The target is calcium-binding protein B from Dictyostelium discoideum.

Target sequence: MASKVDYQSGKKHGLQLKNQESELDSIAAEFAGELDEATLSKYKTQFMSYDINNSGDIDHYELQLLMEKINQPKTYLELKKMIEQVDSTGKGAINFRDFIKMMTGKTSSILQKILMFEEMGKKSEQPKGIPQKRSISDLP

Starting nanobody, numbered sequentially along the chain: QLQLVESGGGLVQAGGSMRLSCAASGSSTDIVDGWHRQAPGKQRELVAAILDDITIYDDSVKGRFTISRDNTKNTVYLQMNSLKVEDTAVYYCARLDFDDGPEMYWGQGTQVTVSS

In silico complex, binder last:
């Protein structure tokens, strides 16, 4: 198990990100019997988008930015309570294992609802191809 | 079994108003309610959602549409003002229900047509 927690200056940023992504993949593998690869990949991408400083956790500041982004600003105490509902380690941050359990859990945490609500609030992406092509029979 | 029944659709002139209703048959308490729409040839898109006292709107409808909920009637409403031709779509109510784990339920949809 790699336990090196050396978040040195930006010159180590590329190595830290690569090691973090490998750690996230290892954590995702723990859930392979419960979730398909597409879902796990989506959660990994989503988690990485919230972990702005690449610390491996979603902390109070990153959660604040997320809430402001969806026009739902929260006080420090509210954010702290939201983290405490899902933070299994008690360190005041949400790791990727906590994130997966929150997104798939049956608990009704405020954080789960807001993050799923943010997901629901996203505009539908256009299909990668043409959404629907008319056939020759559709022409007048 | 939870059922969502939309009502209130129809034909309206551009600039007009219309109110959609979505009555739920279940007694779920831990929920997010919302409205989606699907215009011809487009993907289904979120219009508005309500979670407790929190409301979220798509940018295209902000300031024109208002979502609200009457808990005594287990009904959610979408007030649509200043309607535009591009609002023409089938509108679906939806509920994300957390009581037994996250489950998404959909109504059958109601047509809204805005004529110029």
């Amino acid at each position: 198990m790699a336990s090196k927690v050396d978040y040195q200056s930006g010159k180590k940023h590329g190595l830290q990100l690569k090691n973090q992504e490998s750690e996230l993949d290892s954590i995702a593998a723990e859930f392979a019997g419960e979730l398909d690869e597409a879902t796990l990949s989506k959660y990994k991408t989503q988690f990485m988008s919230y972990d702005i400083n690449n610390s491996g956790d979603i902390d109070h500041y990153e959660l604040q930015l997320l809430m402001e982004k969806i026009n739902q600003p929260k006080t420090y105490l509210e954010l702290k309570k939201m983290i405490e509902q899902v933070d299994s380690t008690g360190k005041g941050a949400i790791n990727f294992r906590d994130f997966i359990k929150m997104m798939t859990g049956k608990t009704s945490s405020i954080l789960q609802k807001i993050l799923m609500f943010e997901e629901m609030g996203k505009k539908s992406e256009q299909p990668k191809g043409i959404p629907q092509k008319r056939s020759i029979s559709d022409l007048p | 079994q939870l059922q969502l029944v939309e009502s209130g659709g129809g034909l309206v002139q551009a600039g007009g108003s219309m109110r959609l209703s979505c009555a739920a048959s279940g007694s779920s308490t831990d929920i997010v309610d919302g409205w989606h729409r699907q215009a011809p040839g487009k993907q289904r898109e979120l219009v508005a959602a309500i979670l407790d006292d929190i409301t979220i709107y798509d940018d295209s409808v902000k300031g024109r549409f208002t979502i609200s909920r009457d808990n005594t009637k287990n009904t959610v409403y979408l007030q649509m003002n200043s309607l535009k031709v591009e609002d023409t779509a089938v509108y679906y109510c939806a509920r994300l229900d957390f009581d037994d784990g996250p489950e998404m339920y959909w109504g059958q949809g109601t047509q809204v047509t805005v004529s110029s």

All structures here are computed, so every effect on binding is a prediction rather than a measurement.

Round 1 applies p.Asp52Gly to the binder's CDR2. The starting design has no dependable placement on the target, so Asp52 has no assignable partners. Predicted binding is essentially unchanged. Removing the acidic side chain leaves the placement uncertain, and the starting sequence remains the working design.

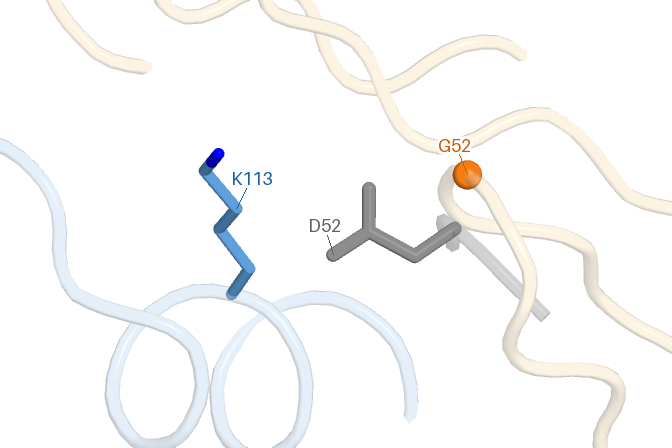
The p.Asp52Gly edit and target Lys113, with the old side chain in gray, the new residue in orange and the target in blue. Throughout, dashed lines are the polar contacts of just the one model drawn; the text follows the consensus of the predictions, so the two can differ.

Round 2 makes p.Pro102Phe in CDR3, where the proline's contacts are likewise unknown. The variant is probably less likely to bind, by the model. Phenylalanine adds bulk and frees the backbone, but no reliable complex shows whether either matters. Proline stays.

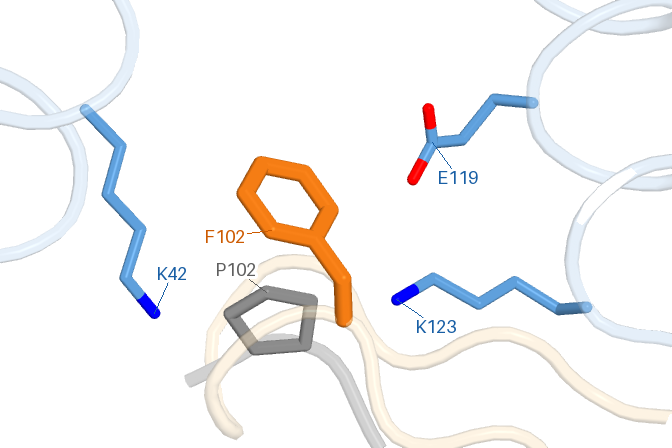
The p.Pro102Phe edit with target Lys42, Glu119 and Lys123, the old binder overlaid on the new pose.

In round 3, p.Asp58Gln replaces a CDR2 acid, as yet without defined partners, with a neutral amide. Predicted affinity is probably lower. The lost charge could matter, but there are no trustworthy contacts to consult. The edit is dropped.

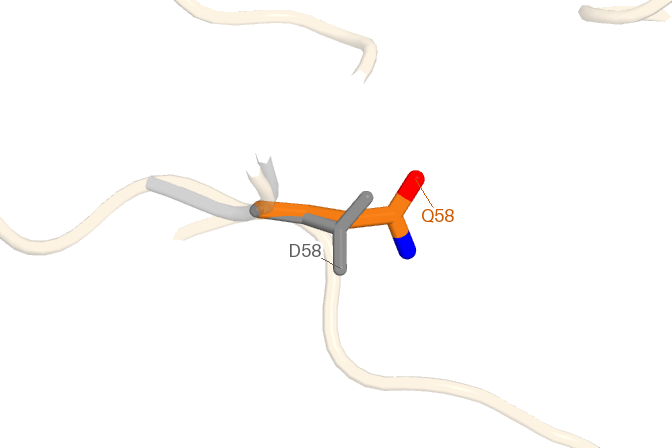
The p.Asp58Gln edit, with the old binder overlaid on the new pose.

Round 4 tries p.Leu51Glu, putting a charge at a hydrophobic CDR2 position whose neighbors are unresolved. Predicted binding is probably reduced. The binder's placement is still too uncertain to supply a reason, and leucine is retained.

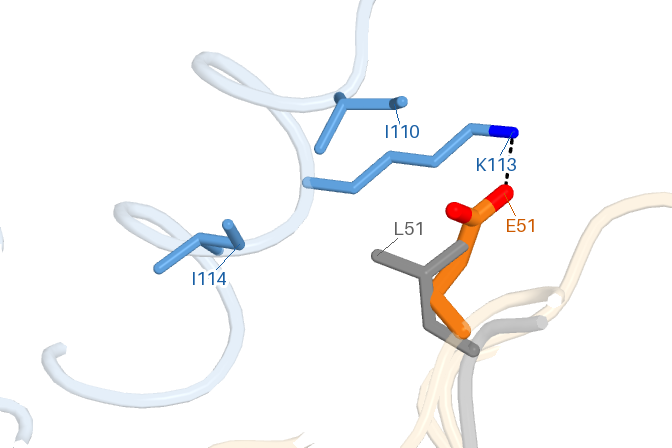
The p.Leu51Glu edit with target Ile110, Lys113 and Ile114.

Round 5 moves to CDR1 with p.Ile31Tyr, again at a residue with no established contacts. The edit is predicted to be tolerated, with little effect either way. The aromatic ring brings no defined interface, and the working design stays as it is.

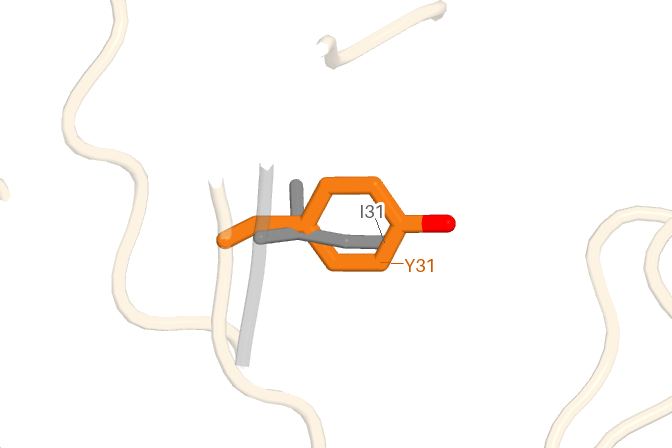
The p.Ile31Tyr edit, with the earlier binder superimposed on the new pose.

Round 6 introduces p.Gly101Val in CDR3, where the glycine's partners cannot yet be identified. By the model, binding is probably less likely. Valine may restrict a backbone that needs glycine's freedom, though the uncertain structure cannot confirm this. Glycine stays.

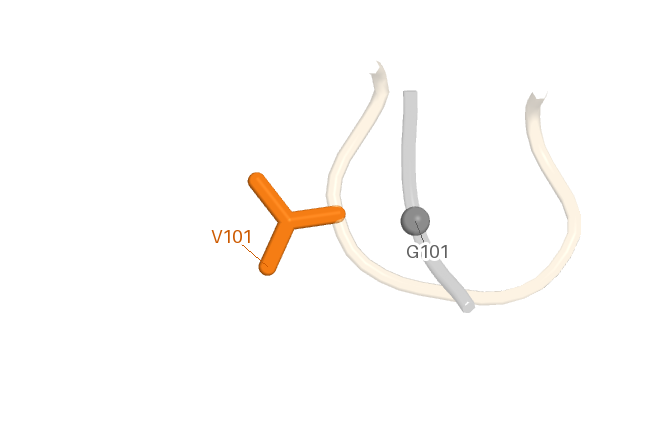
The p.Gly101Val edit, with the earlier binder superimposed on the new pose.

Round 7 makes p.Ile56Leu, exchanging a CDR2 isoleucine of unknown contacts for its isomer. Predicted binding is greatly improved. The binder now takes a credible position, with Leu56 resting against Phe117 and Gly121 on a target helix. Moving the side chain's branch one carbon away from the backbone may let it fit beside the phenylalanine ring, in the space that glycine leaves open. This variant becomes the working design.

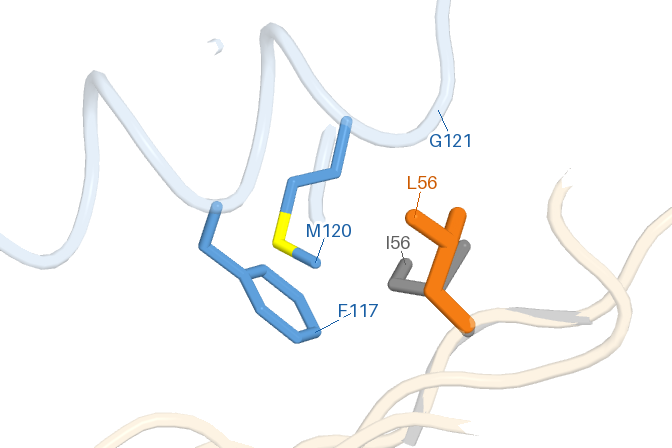
The p.Ile56Leu edit with target Phe117, Met120 and Gly121, the old binder overlaid on the new pose.

Round 8 tests p.Leu51Tyr in CDR2, where Leu51 now lies against target Lys113, Ile114 and Phe117. The edit is predicted to be severely damaging. The complex loses its definition, so tyrosine's contacts cannot be read. Together with the earlier glutamate, this suggests that the site suits a moderately sized nonpolar side chain. Leu51 is kept.

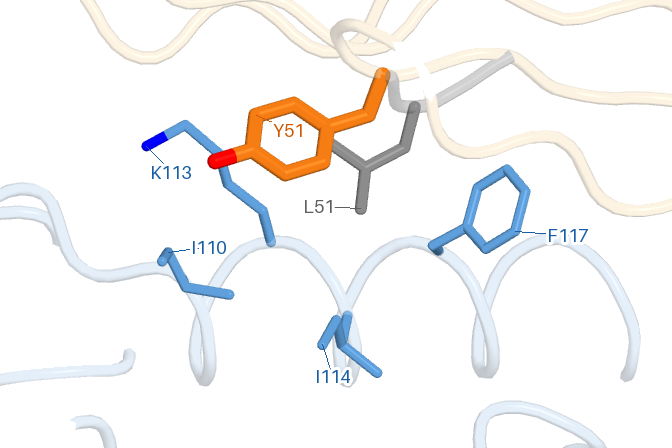
The p.Leu51Tyr edit with target Ile110, Lys113, Ile114 and Phe117.

Round 9 applies p.Met104Leu to CDR3. Met104 touches target Asp138, and its backbone hydrogen-bonds to that of target Ser135. Predicted affinity is lower. Leucine still touches Asp138, but its backbone bonds to target Arg134 instead. Elsewhere, binder Arg44 gains a hydrogen bond to the backbone of target Gly129, while binder Asp30, Gln43 and Tyr92 lose their packing against target Lys113, Lys128 and Pro131, respectively. The branched side chain may fit less easily than flexible methionine, shifting the wider interface. The edit is discarded.

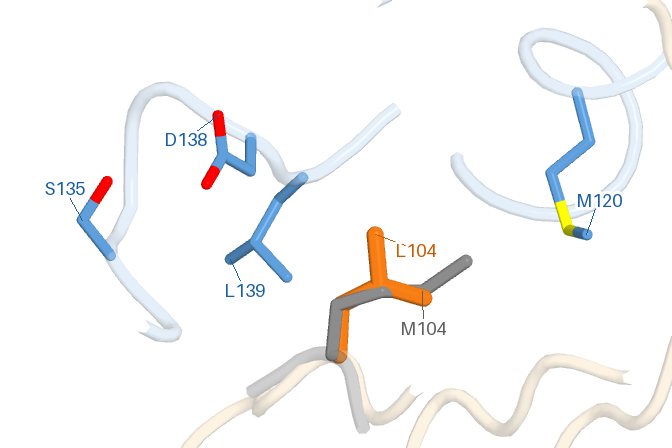
The p.Met104Leu edit with target Met120, Ser135, Asp138 and Leu139.

In round 10, p.Ala49Tyr enlarges a CDR2 residue whose methyl group meets target Phe117. The variant is far less likely to bind, by the model. Tyrosine hydrogen-bonds to target Gln72 and Lys74 and lies against Gln72, Ile114 and Phe117, but the binder sits differently. The ring probably cannot fit where alanine does, so its new contacts come at the cost of the previous arrangement. Alanine remains.

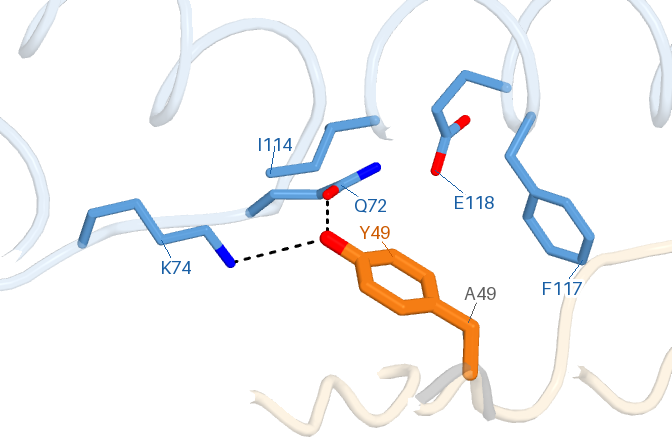
The p.Ala49Tyr edit with target Gln72, Lys74, Ile114, Phe117 and Glu118, the old binder overlaid on the new pose.

Round 11 makes p.Pro102Ile in CDR3, where proline nestles against target Met116 and Leu139. The edit is predicted to diminish binding sharply. No reliable placement survives. Since both isoleucine and the earlier phenylalanine are hydrophobic, proline's value may lie in its compact ring and the loop shape it imposes. The working design keeps it.

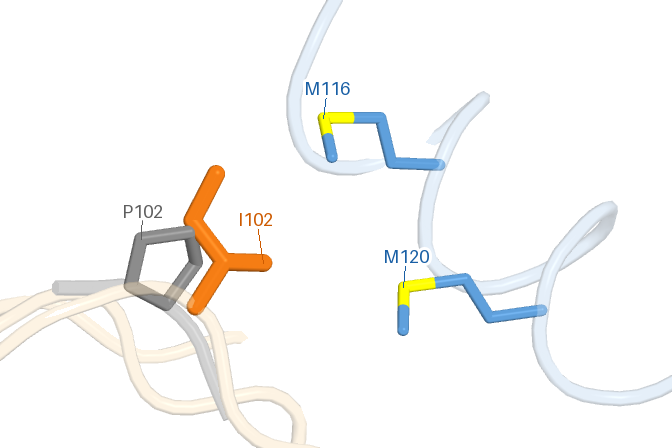
The p.Pro102Ile edit with target Met116 and Met120, the old binder overlaid on the new pose.

Round 12 tries p.Val32Ile in CDR1, where valine contacts target Phe117 and Met120. Predicted affinity is slightly higher. Isoleucine keeps both partners, and binder Gln43 gains a contact with target Gln126. The extra carbon plausibly fills the hydrophobic patch a little better while preserving valine's branching. The edit joins Leu56 in the working design.

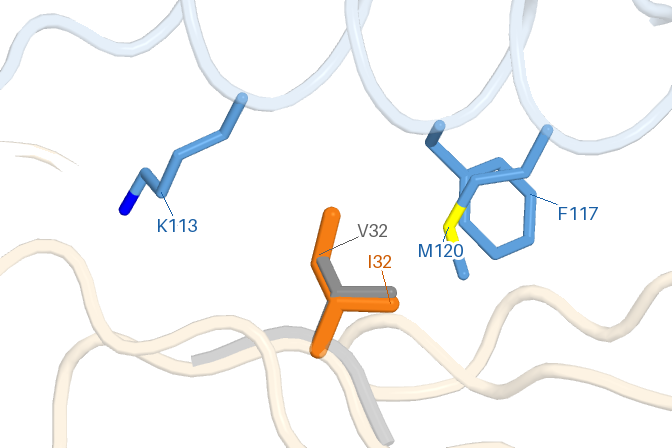
The p.Val32Ile edit with target Lys113, Phe117 and Met120.

Round 13 introduces p.Met104Glu at the CDR3 methionine, which still touches target Asp138 and shares a backbone hydrogen bond with Ser135. Predicted binding is greatly reduced. The binder can no longer be placed with confidence. Repulsion between the new carboxylate and target Asp138 is a reasonable inference, and methionine stays.

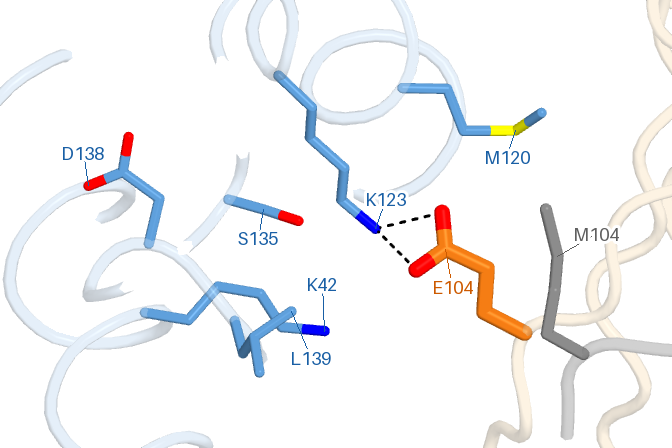
The p.Met104Glu edit with target Lys42, Met120, Lys123, Ser135, Asp138 and Leu139.

Round 14 applies p.Leu56Arg to CDR2, where leucine currently touches target Phe117, Met120 and Gly121. The edit is predicted to boost binding slightly. Of those partners arginine keeps only Phe117, but it adds a salt bridge to target Glu118. Binder Leu46 picks up target Gly121, while binder Leu51 loses target Ile114. Like leucine, arginine is unbranched next to the backbone, and its new charge pair may just outweigh the lost packing. Arg56 is carried forward.

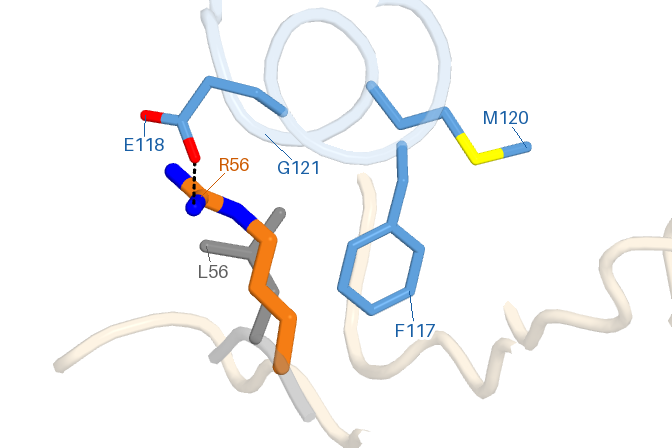
The p.Leu56Arg edit with target Phe117, Glu118, Met120 and Gly121.

Round 15 tests p.Met104Asp in CDR3. Met104 now lies against target Met120 as well as Asp138 and retains its backbone bond to Ser135. Predicted affinity is much lower. The binder adopts another pose, in which Asp104 contacts target Lys113 and forms a salt bridge with it. As with glutamate, an acid seems poorly suited to the neighborhood of Asp138, and this short one also gives up methionine's nonpolar reach. The edit is not kept.

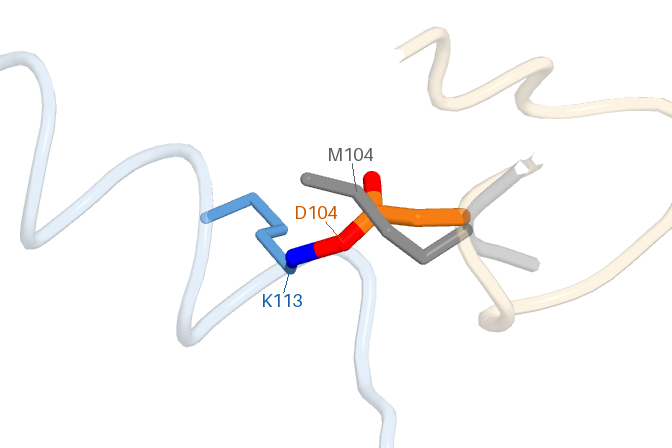
The p.Met104Asp edit with target Lys113, the old binder overlaid on the new pose.

The best design overall comes from round 14 and differs from the start by p.Val32Ile and p.Ile56Arg. Its predicted binding is greatly improved over the start, and its interface is modeled with moderate confidence.

Final sequence: QLQLVESGGGLVQAGGSMRLSCAASGSSTDIIDGWHRQAPGKQRELVAAILDDITRYDDSVKGRFTISRDNTKNTVYLQMNSLKVEDTAVYYCARLDFDDGPEMYWGQGTQVTVSS

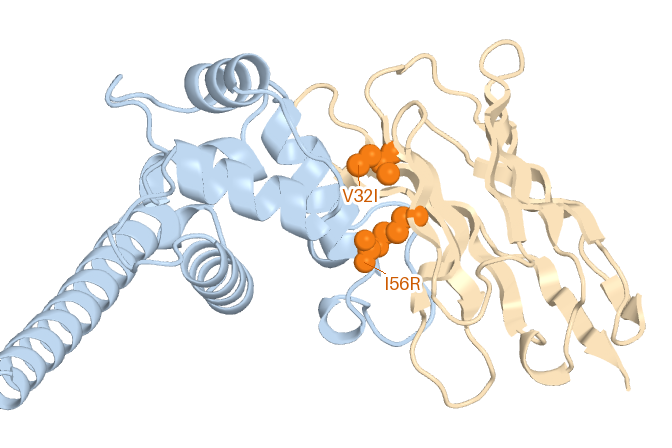
The whole final complex, with the target pale blue, the binder pale orange and the side chains that differ from the start as orange spheres.

The predictions favor a binder that covers the target's helical face around Met116, Phe117 and Met120 with closely fitting nonpolar side chains. Binder Ile32, Ala49, Leu51 and Ile54 gather around Phe117, while Leu46, Leu96, Phe98 and Pro102 extend the cover over the two methionines. Position 56 does far better with leucine than isoleucine, and slightly better again with arginine, which both touches Phe117 and reaches Glu118.

Complementary charges surround this core: binder Asp30 pairs with target Lys113, Glu45 and Asp58 with Lys123, Asp100 with Lys106, Glu103 with Arg134, and Arg44 with Asp138. Binder Met104 and Trp106 hold the target's C-terminal stretch through packing and backbone hydrogen bonds. Most of these contacts are seen in the model without being tested by an edit.

The predictions favor keeping binder position 49 small, 51 aliphatic, 102 a proline and 104 a flexible, uncharged methionine. They argue against tyrosine at 49 or 51, against leucine and especially acids at 104, and against gaining a hydrogen bond or salt bridge at the price of displacing the rest of the interface.